Substitutions in a nanobody against a Eubacteriales helix-turn-helix protein

The target, a DNA-binding helix-turn-helix protein from Eubacteriales: MVREKYKSFYARKKKQSAERAYIMEKQKKTWNKIIGENIRRLRISHNETQAELGESIGYGSTTIANYESGERLPDLITAYAIAQRYHVEMEKLMEEDFTNREYKEN

The starting binder, a 124-residue nanobody: QVKLEESGGGLVQAGGSLRLSCAASERAERIGLMAWFRQAPGAEREFVAVIFWAVGGTYYADSVKGRFTISRDNAKVTVYLQMNNLKREDTAVYFCAVRERQEDPGSGDSLQYWGQGTQVTVSS

Backbone model:
Amino acid sequence: MVREKYKSFYARKKKQSAERAYIMEKQKKTWNKIIGENIRRLRISHNETQAELGESIGYGSTTIANYESGERLPDLITAYAIAQRYHVEMEKLMEEDFTNREYKEN
Amino acid sequence: QVKLEESGGGLVQAGGSLRLSCAASERAERIGLMAWFRQAPGAEREFVAVIFWAVGGTYYADSVKGRFTISRDNAKVTVYLQMNNLKREDTAVYFCAVRERQEDPGSGDSLQYWGQGTQVTVSS
């Protein structure tokens, strides 16, 4: 369910009408920004730099910056690893308004 | 092209143990991560465990946490999966996968290379 929803954001779709394509592209950008902000908040709450998180998954700090800005969406296994590194479930990465007590605790 | 050689599968009784191995034909410093997946008959391939090569961070599916241990031998560029307290539901073909280390992947950060799989069968 959550895994399939995440896959749908990542997977490329067949070409659609221009209007449907525009709506889907806009929704994808919104989710990228939500997930990116959640990654950033988790990283900062665990006192880690972008370089430290990047090294833990085999990427450089630029890649982490791109995830956090919403420019790039991590693939499923990378998202899962980030979630587990910071002790949250995948659902929390996808939640808008990620400031509840579970994430503030560290 | 990275070549993956898996071994260690077989038939084992419930409660038993097996150790899977997967050797990569790549230099250790070029490895980003290695992972194990499994696929039971009629099911989708599912994540089992991953090791992120540089720092050795490990992560597990909930269904295997506490029973399976992923580890690596950097000199042999080999990943292992120690499977303890095996259950019938662990019966599957187990696949090794690797993703190369990348400073900035651009558009691709999916798993790049896969082994052919090794059968694990847990009998009662």

The binder's CDR2 and nearby framework face helical target residues, including S56, I57, I77, Y80, A81 and Q84. Its CDR3 runs along the target's G58–Y59–G60 loop toward T63, Y67 and R72. Numbering is sequential along each chain, not an antibody scheme, and both chains happen to have a Y59. All structures and binding outcomes here come from computational prediction, not measurement.

1. The first mutant is Y59→K/P105→V. Binder Y59 rests against target A81 and Q84, and P105 against target Y59 and T63. Introduced into the binder, the pair lowers predicted affinity, so the starting design remains the running best. No reliable bound arrangement emerges. Losing either the aromatic ring or proline's rigidity could be responsible.

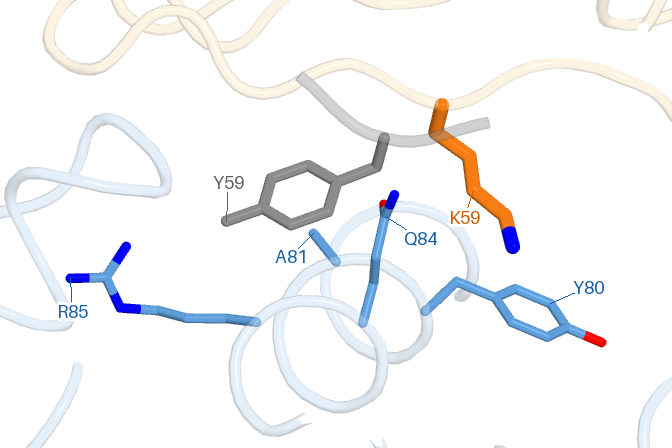
Binder Y59→K beside target Y80, A81, Q84 and R85, with the old side chain gray, the new one orange and target residues blue. Throughout, dashed lines are the polar contacts of just the one model drawn; the description keeps to bonds found in a majority of the models.

2. In V55→L/R101→N, the outgoing valine touches target S56, while the arginine forms a salt bridge with target E55 and lies against G58. Modeling suggests that the binder retains about the same affinity, and the running best stands. L55 finds no stable partner, N101 keeps the G58 contact, and binder R99 gains a hydrogen bond to the target's I57 backbone. The salt bridge may be dispensable, or its loss may be offset.

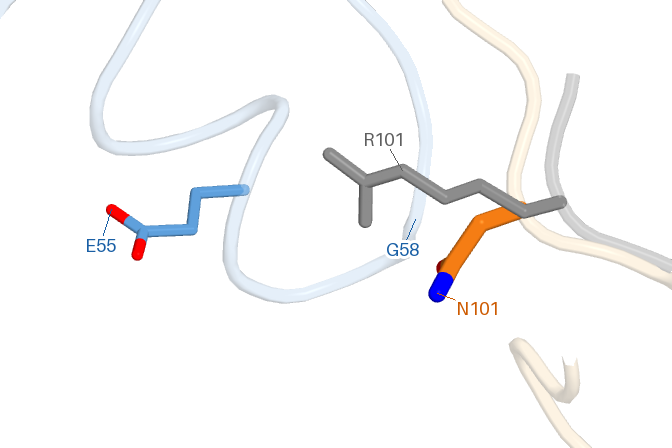
Binder R101→N near target E55 and G58.

3. V55→G/G57→A replaces the valine against target S56 and a glycine with no consistent contact. The model says this greatly strengthens the interface, and both substitutions enter the running best. G55 forms a backbone-to-backbone hydrogen bond with target S56, and A57 meets target A81. Glycine probably lets the loop approach the helix, while alanine adds a small nonpolar contact, though their contributions cannot be separated.

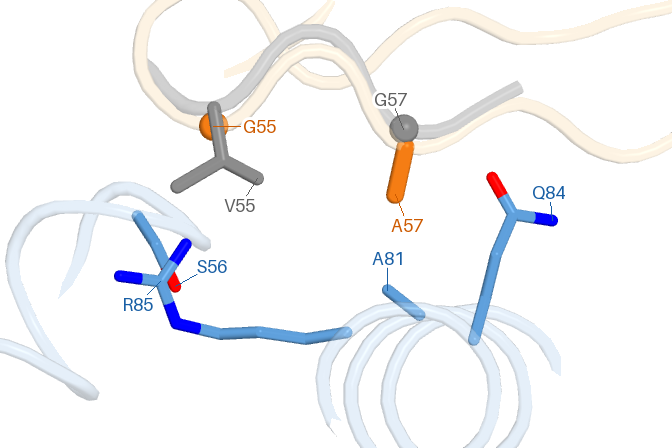
Binder V55→G/G57→A near target S56, A81, Q84 and R85, with the earlier binder overlaid on the mutant's pose.

4. Next comes Y59→H/E103→Y. Binder Y59 now lies against target I77 and Y80, and E103 hydrogen-bonds through its backbone to target G60 and T63. The pair sharply compromises predicted affinity and is dropped. The model cannot place this binder with confidence. Histidine may cover the nonpolar patch less well, or a bulky tyrosine may disturb the backbone pairing of CDR3.

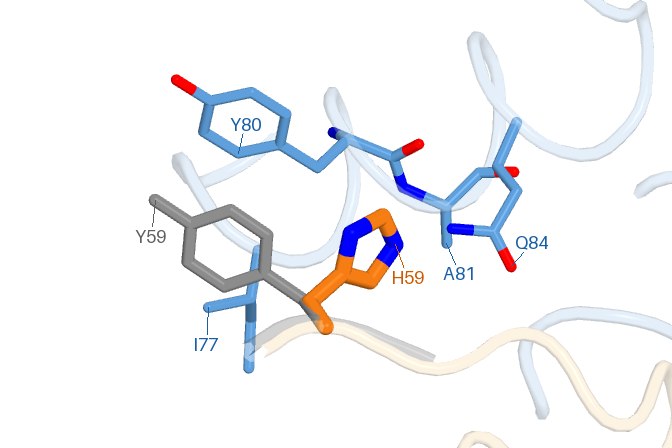
Binder Y59→H, overlaid on the earlier pose, near target I77, Y80, A81 and Q84.

5. L33→I/P105→D alters a CDR1 leucine that grazes target I77 and the proline against target Y59 and T63. Modeling suggests a gain in affinity, making this the running best. I33 remains peripheral. D105 keeps the proline's contacts, hydrogen-bonds to target Y67 and, through its backbone, to T63, and forms a salt bridge with R72 as binder D104 loses its own. Binder E103 also gains a hydrogen bond to target T62. This polar network is the likelier source of the gain.

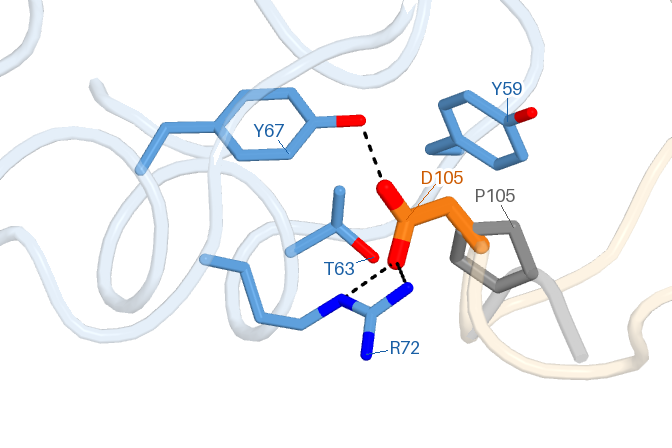
Binder P105→D among target Y59, T63, Y67 and R72.

6. I33→D/D105→T revisits both positions: the isoleucine at the edge of target I77 and the aspartate bonded to target T63, Y67 and R72. The model says the interface is much weaker, and the running best is unchanged. No dependable complex is predicted. Threonine cannot supply the salt bridge, and a charge at 33 may sit poorly near nonpolar I77.

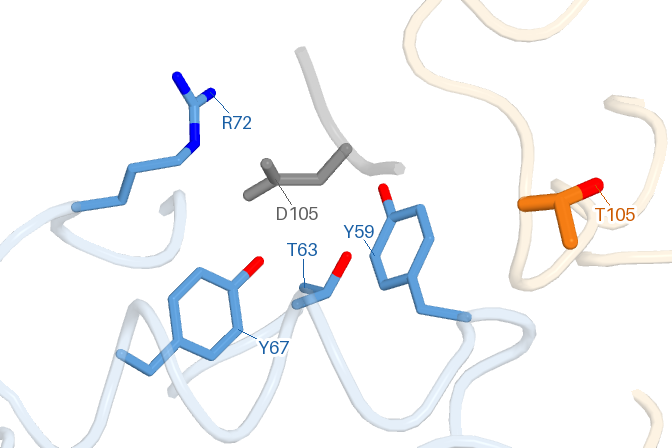
Binder D105→T, overlaid on the earlier pose, among target Y59, T63, Y67 and R72.

7. In Q102→Y/D104→F, the original glutamine pairs its backbone with target G58 and leans on target Y59, while the aspartate only brushes target Y59 and T63. Introduced together, these substitutions give a far lower predicted affinity and are discarded. The binder's placement becomes uncertain. Two new rings might crowd a stretch that must lie close to the target's backbone.

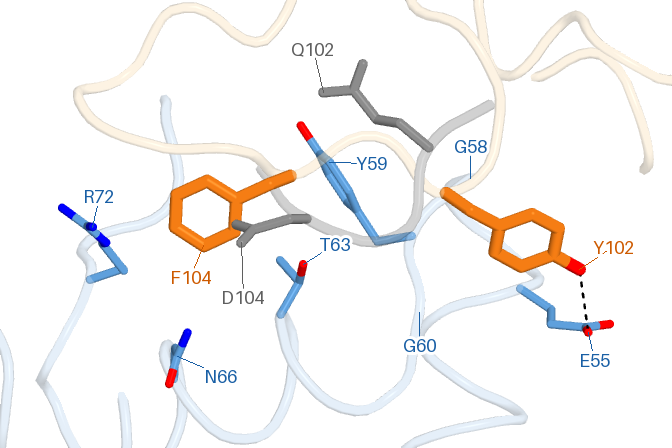
Binder Q102→Y/D104→F near target G58, Y59, G60, T63 and R72.

8. F52→V/G106→E changes a phenylalanine nestled among target I57, I77, T78 and A81, and a glycine just within reach of target R72. Modeling suggests that the binder loses much of its affinity, so neither is kept. There is no trustworthy pose to inspect. Valine probably cannot span the phenylalanine's patch, although CDR3 may also need glycine's flexibility.

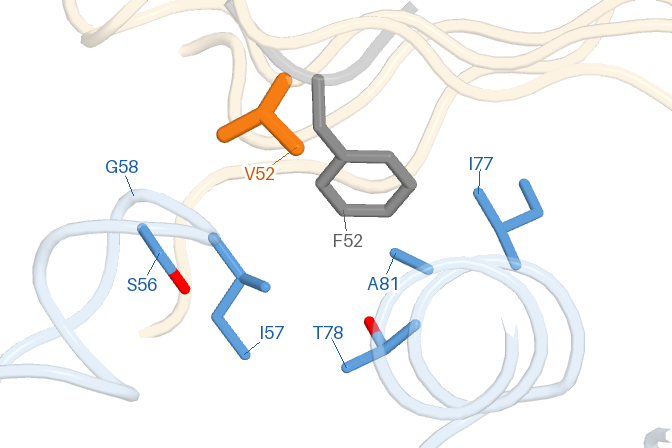
Binder F52→V near target I57, I77, T78 and A81.

9. F52→G/Y59→E replaces that same phenylalanine and the binder tyrosine against target I77 and Y80. The model says the interface weakens severely, and the running best stays. Again the binder finds no convincing position. Removing both rings plausibly strips much of the cover from target I77 and puts a charge beside it.

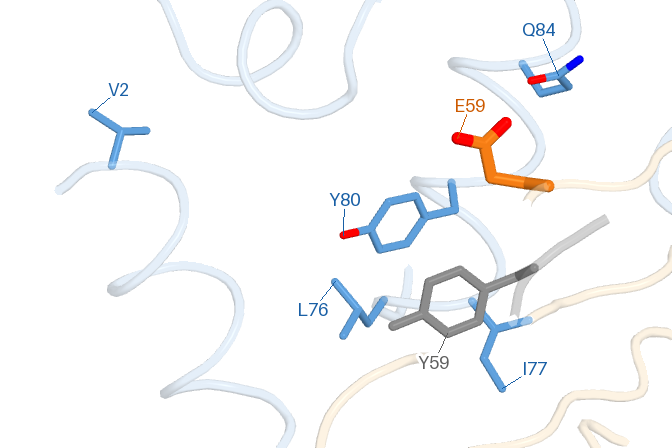
Binder Y59→E near target L76, I77, Y80 and Q84.

10. I33→L/G55→D restores the starting leucine near target I77 and replaces the glycine bonded to the target's S56 backbone. Predicted affinity falls, and the mutant is set aside. L33 stays marginal. D55 makes a salt bridge with target R85, but the binder shifts, losing the S56 bond, the contact of A57 with target A81, and T58's backbone bond to target Q84. The new charge pair apparently does not repay the lost fit.

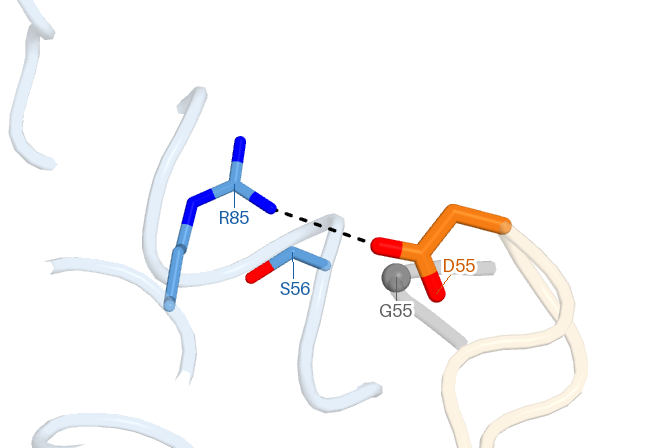
Binder G55→D near target S56 and R85.

11. Y59→R/D105→N exchanges the binder tyrosine on target I77 and Y80 and the aspartate bonded to target T63, Y67 and R72. Modeling suggests a loss of affinity, leaving the running best in place. R59 reaches Y80 but not I77. N105 still bonds to T63 and R72, but lacks the salt bridge and the Y67 bond. Either thinner nonpolar contact or a reduced polar network could explain the decline.

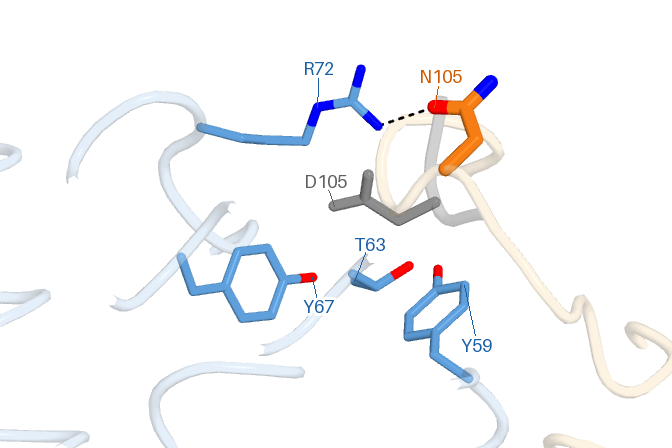
Binder D105→N among target Y59, T63, Y67 and R72.

12. F52→S/G106→R returns to the phenylalanine among target I57, I77, T78 and A81 and the glycine near target R72. The model says the interface weakens, and the pair is not adopted. S52 only skims target S56 and A81, and R106 hardly engages R72. The binder moves, bringing framework F47 against target I77 and Y80, which may partly compensate for the missing ring.

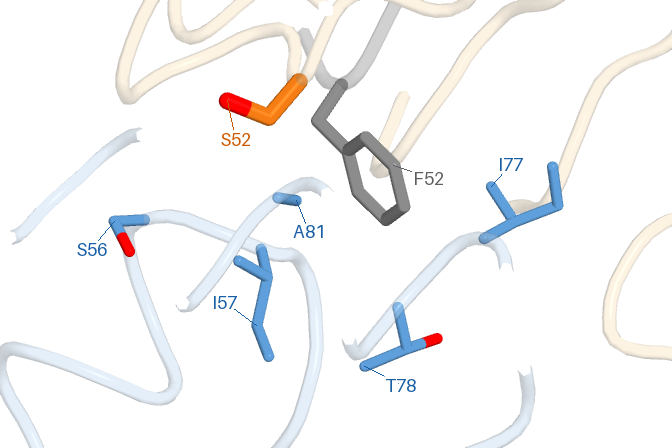
Binder F52→S near target S56, I57, I77, T78 and A81.

13. D104→I/G108→K changes an aspartate in faint contact with target Y59 and T63 and a glycine with no regular partner. Introduced into the binder, the pair improves predicted affinity and joins the running best. I104 settles against target T62, whose methyl group offers a small nonpolar surface. That contact may account for the gain. K108 has no lasting target contact, but an indirect contribution remains possible.

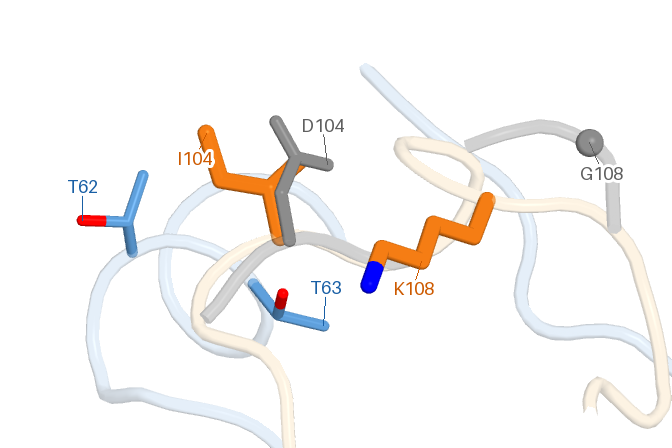
Binder D104→I/G108→K, with target T62 and T63.

14. In A54→Y/T58→K, the alanine sits against target E55 and the threonine's backbone bonds to target Q84. Modeling suggests that affinity drops, so both original residues stay. K58 preserves the backbone bond, but Y54 makes only glancing contact with target E55 and S56, and binder R101 leaves target G58. The ring may be too large to sit where alanine does.

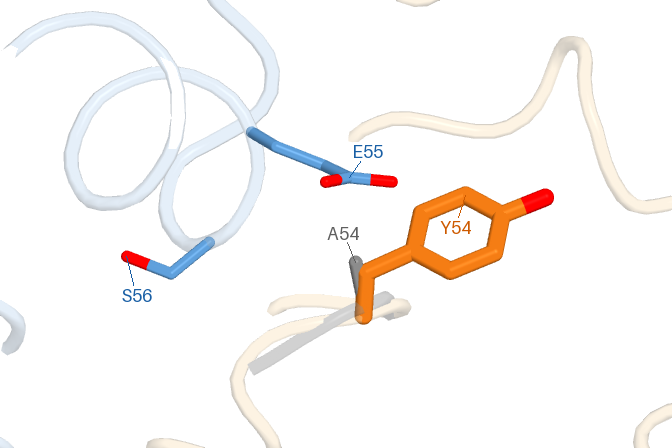
Binder A54→Y near target E55 and S56.

15. F52→L/G55→W replaces the phenylalanine on the target's nonpolar patch and the glycine paired with target S56. The model says the interface is far weaker, and the running best holds. L52 retains only target A81, while W55 lies against target R85. Binder A54, A57 and T58 lose contacts with target E55, A81 and Q84, respectively, suggesting that CDR2 no longer seats closely.

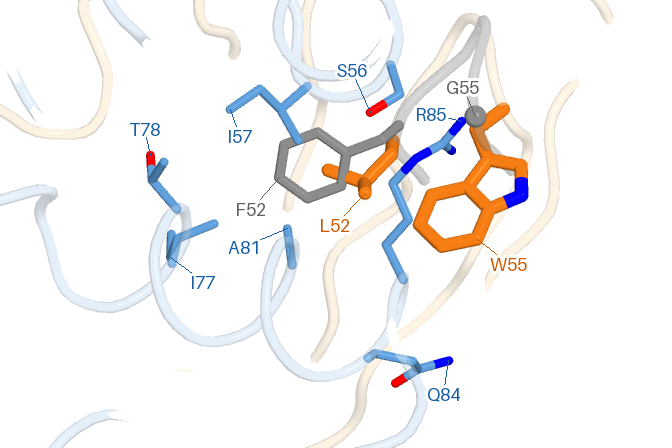
Binder F52→L/G55→W near target S56, I57, I77, T78, A81 and R85.

16. G55→S/I104→K alters that glycine again, along with the isoleucine on target T62. Together they give a much lower predicted affinity and are not carried forward. S55 still hydrogen-bonds to the target's S56 backbone, but the backbone-to-backbone pairing is gone. K104 merely brushes target T63, and binder F52 loses target T78. These modest changes do not fully explain so large a drop.

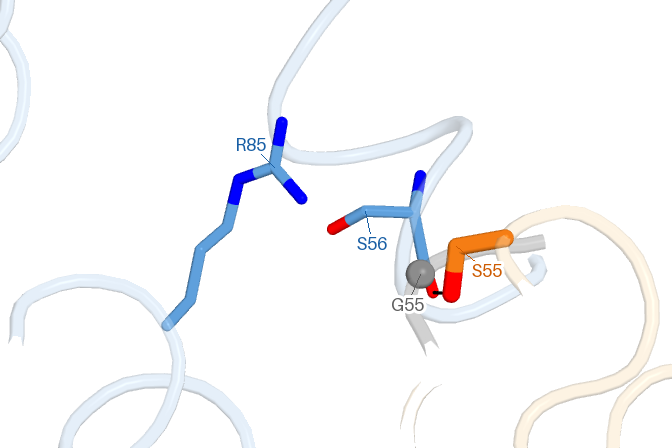
Binder G55→S near target S56 and R85.

17. G55→P/A57→D changes the glycine bonded to target S56 and the alanine now against target A81 and Q84. Modeling suggests a large loss of affinity, and the running best is retained. The binder shifts: P55 touches S56 without a hydrogen bond, and D57 has no settled contact. Proline lacks a backbone NH and restricts the turn, while aspartate probably suits the A81 surface poorly.

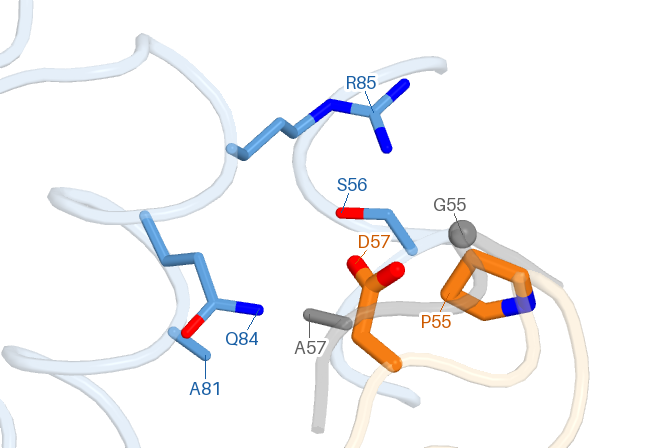
Binder G55→P/A57→D near target S56, A81, Q84 and R85.

The best design overall is mutant 13, carrying L33→I/V55→G/G57→A/D104→I/P105→D/G108→K. Its interface is modeled with confidence, and it is predicted to bind far better than the starting binder.

Its sequence: QVKLEESGGGLVQAGGSLRLSCAASERAERIGIMAWFRQAPGAEREFVAVIFWAGGATYYADSVKGRFTISRDNAKVTVYLQMNNLKREDTAVYFCAVRERQEIDGSKDSLQYWGQGTQVTVSS

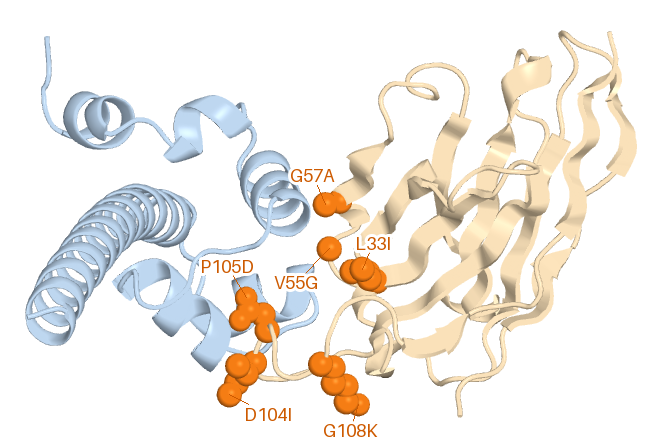
The final complex, with the target pale blue, the binder pale orange and side chains that differ from the start as orange spheres.

Every mutant changes two residues, so preferences at single positions are inferences. The predictions favor nonpolar cover for target I57, I77, Y80 and A81, supplied by aromatic F52 and Y59 of the binder, with help from F47 and V50. Beside them, they favor a compact CDR2: alanine at 54, glycine at 55 to pair with the target's S56 backbone, and alanine at 57 against target A81.

In CDR3, the predictions favor backbone pairing of Q102 and E103 with target G58 and G60, a nonpolar side chain such as isoleucine at 104 against target T62, and aspartate at 105. That aspartate bonds to target T63 and Y67 and lies against R72, although the final model does not show their earlier salt bridge.

The predictions argue against giving up the rings at binder 52 and 59, adding side chains at 55, putting a charge at 57, or introducing aromatic bulk at 54 and 102–104. For this target, close backbone fit and covered nonpolar surface appear to matter more than extra charge pairs.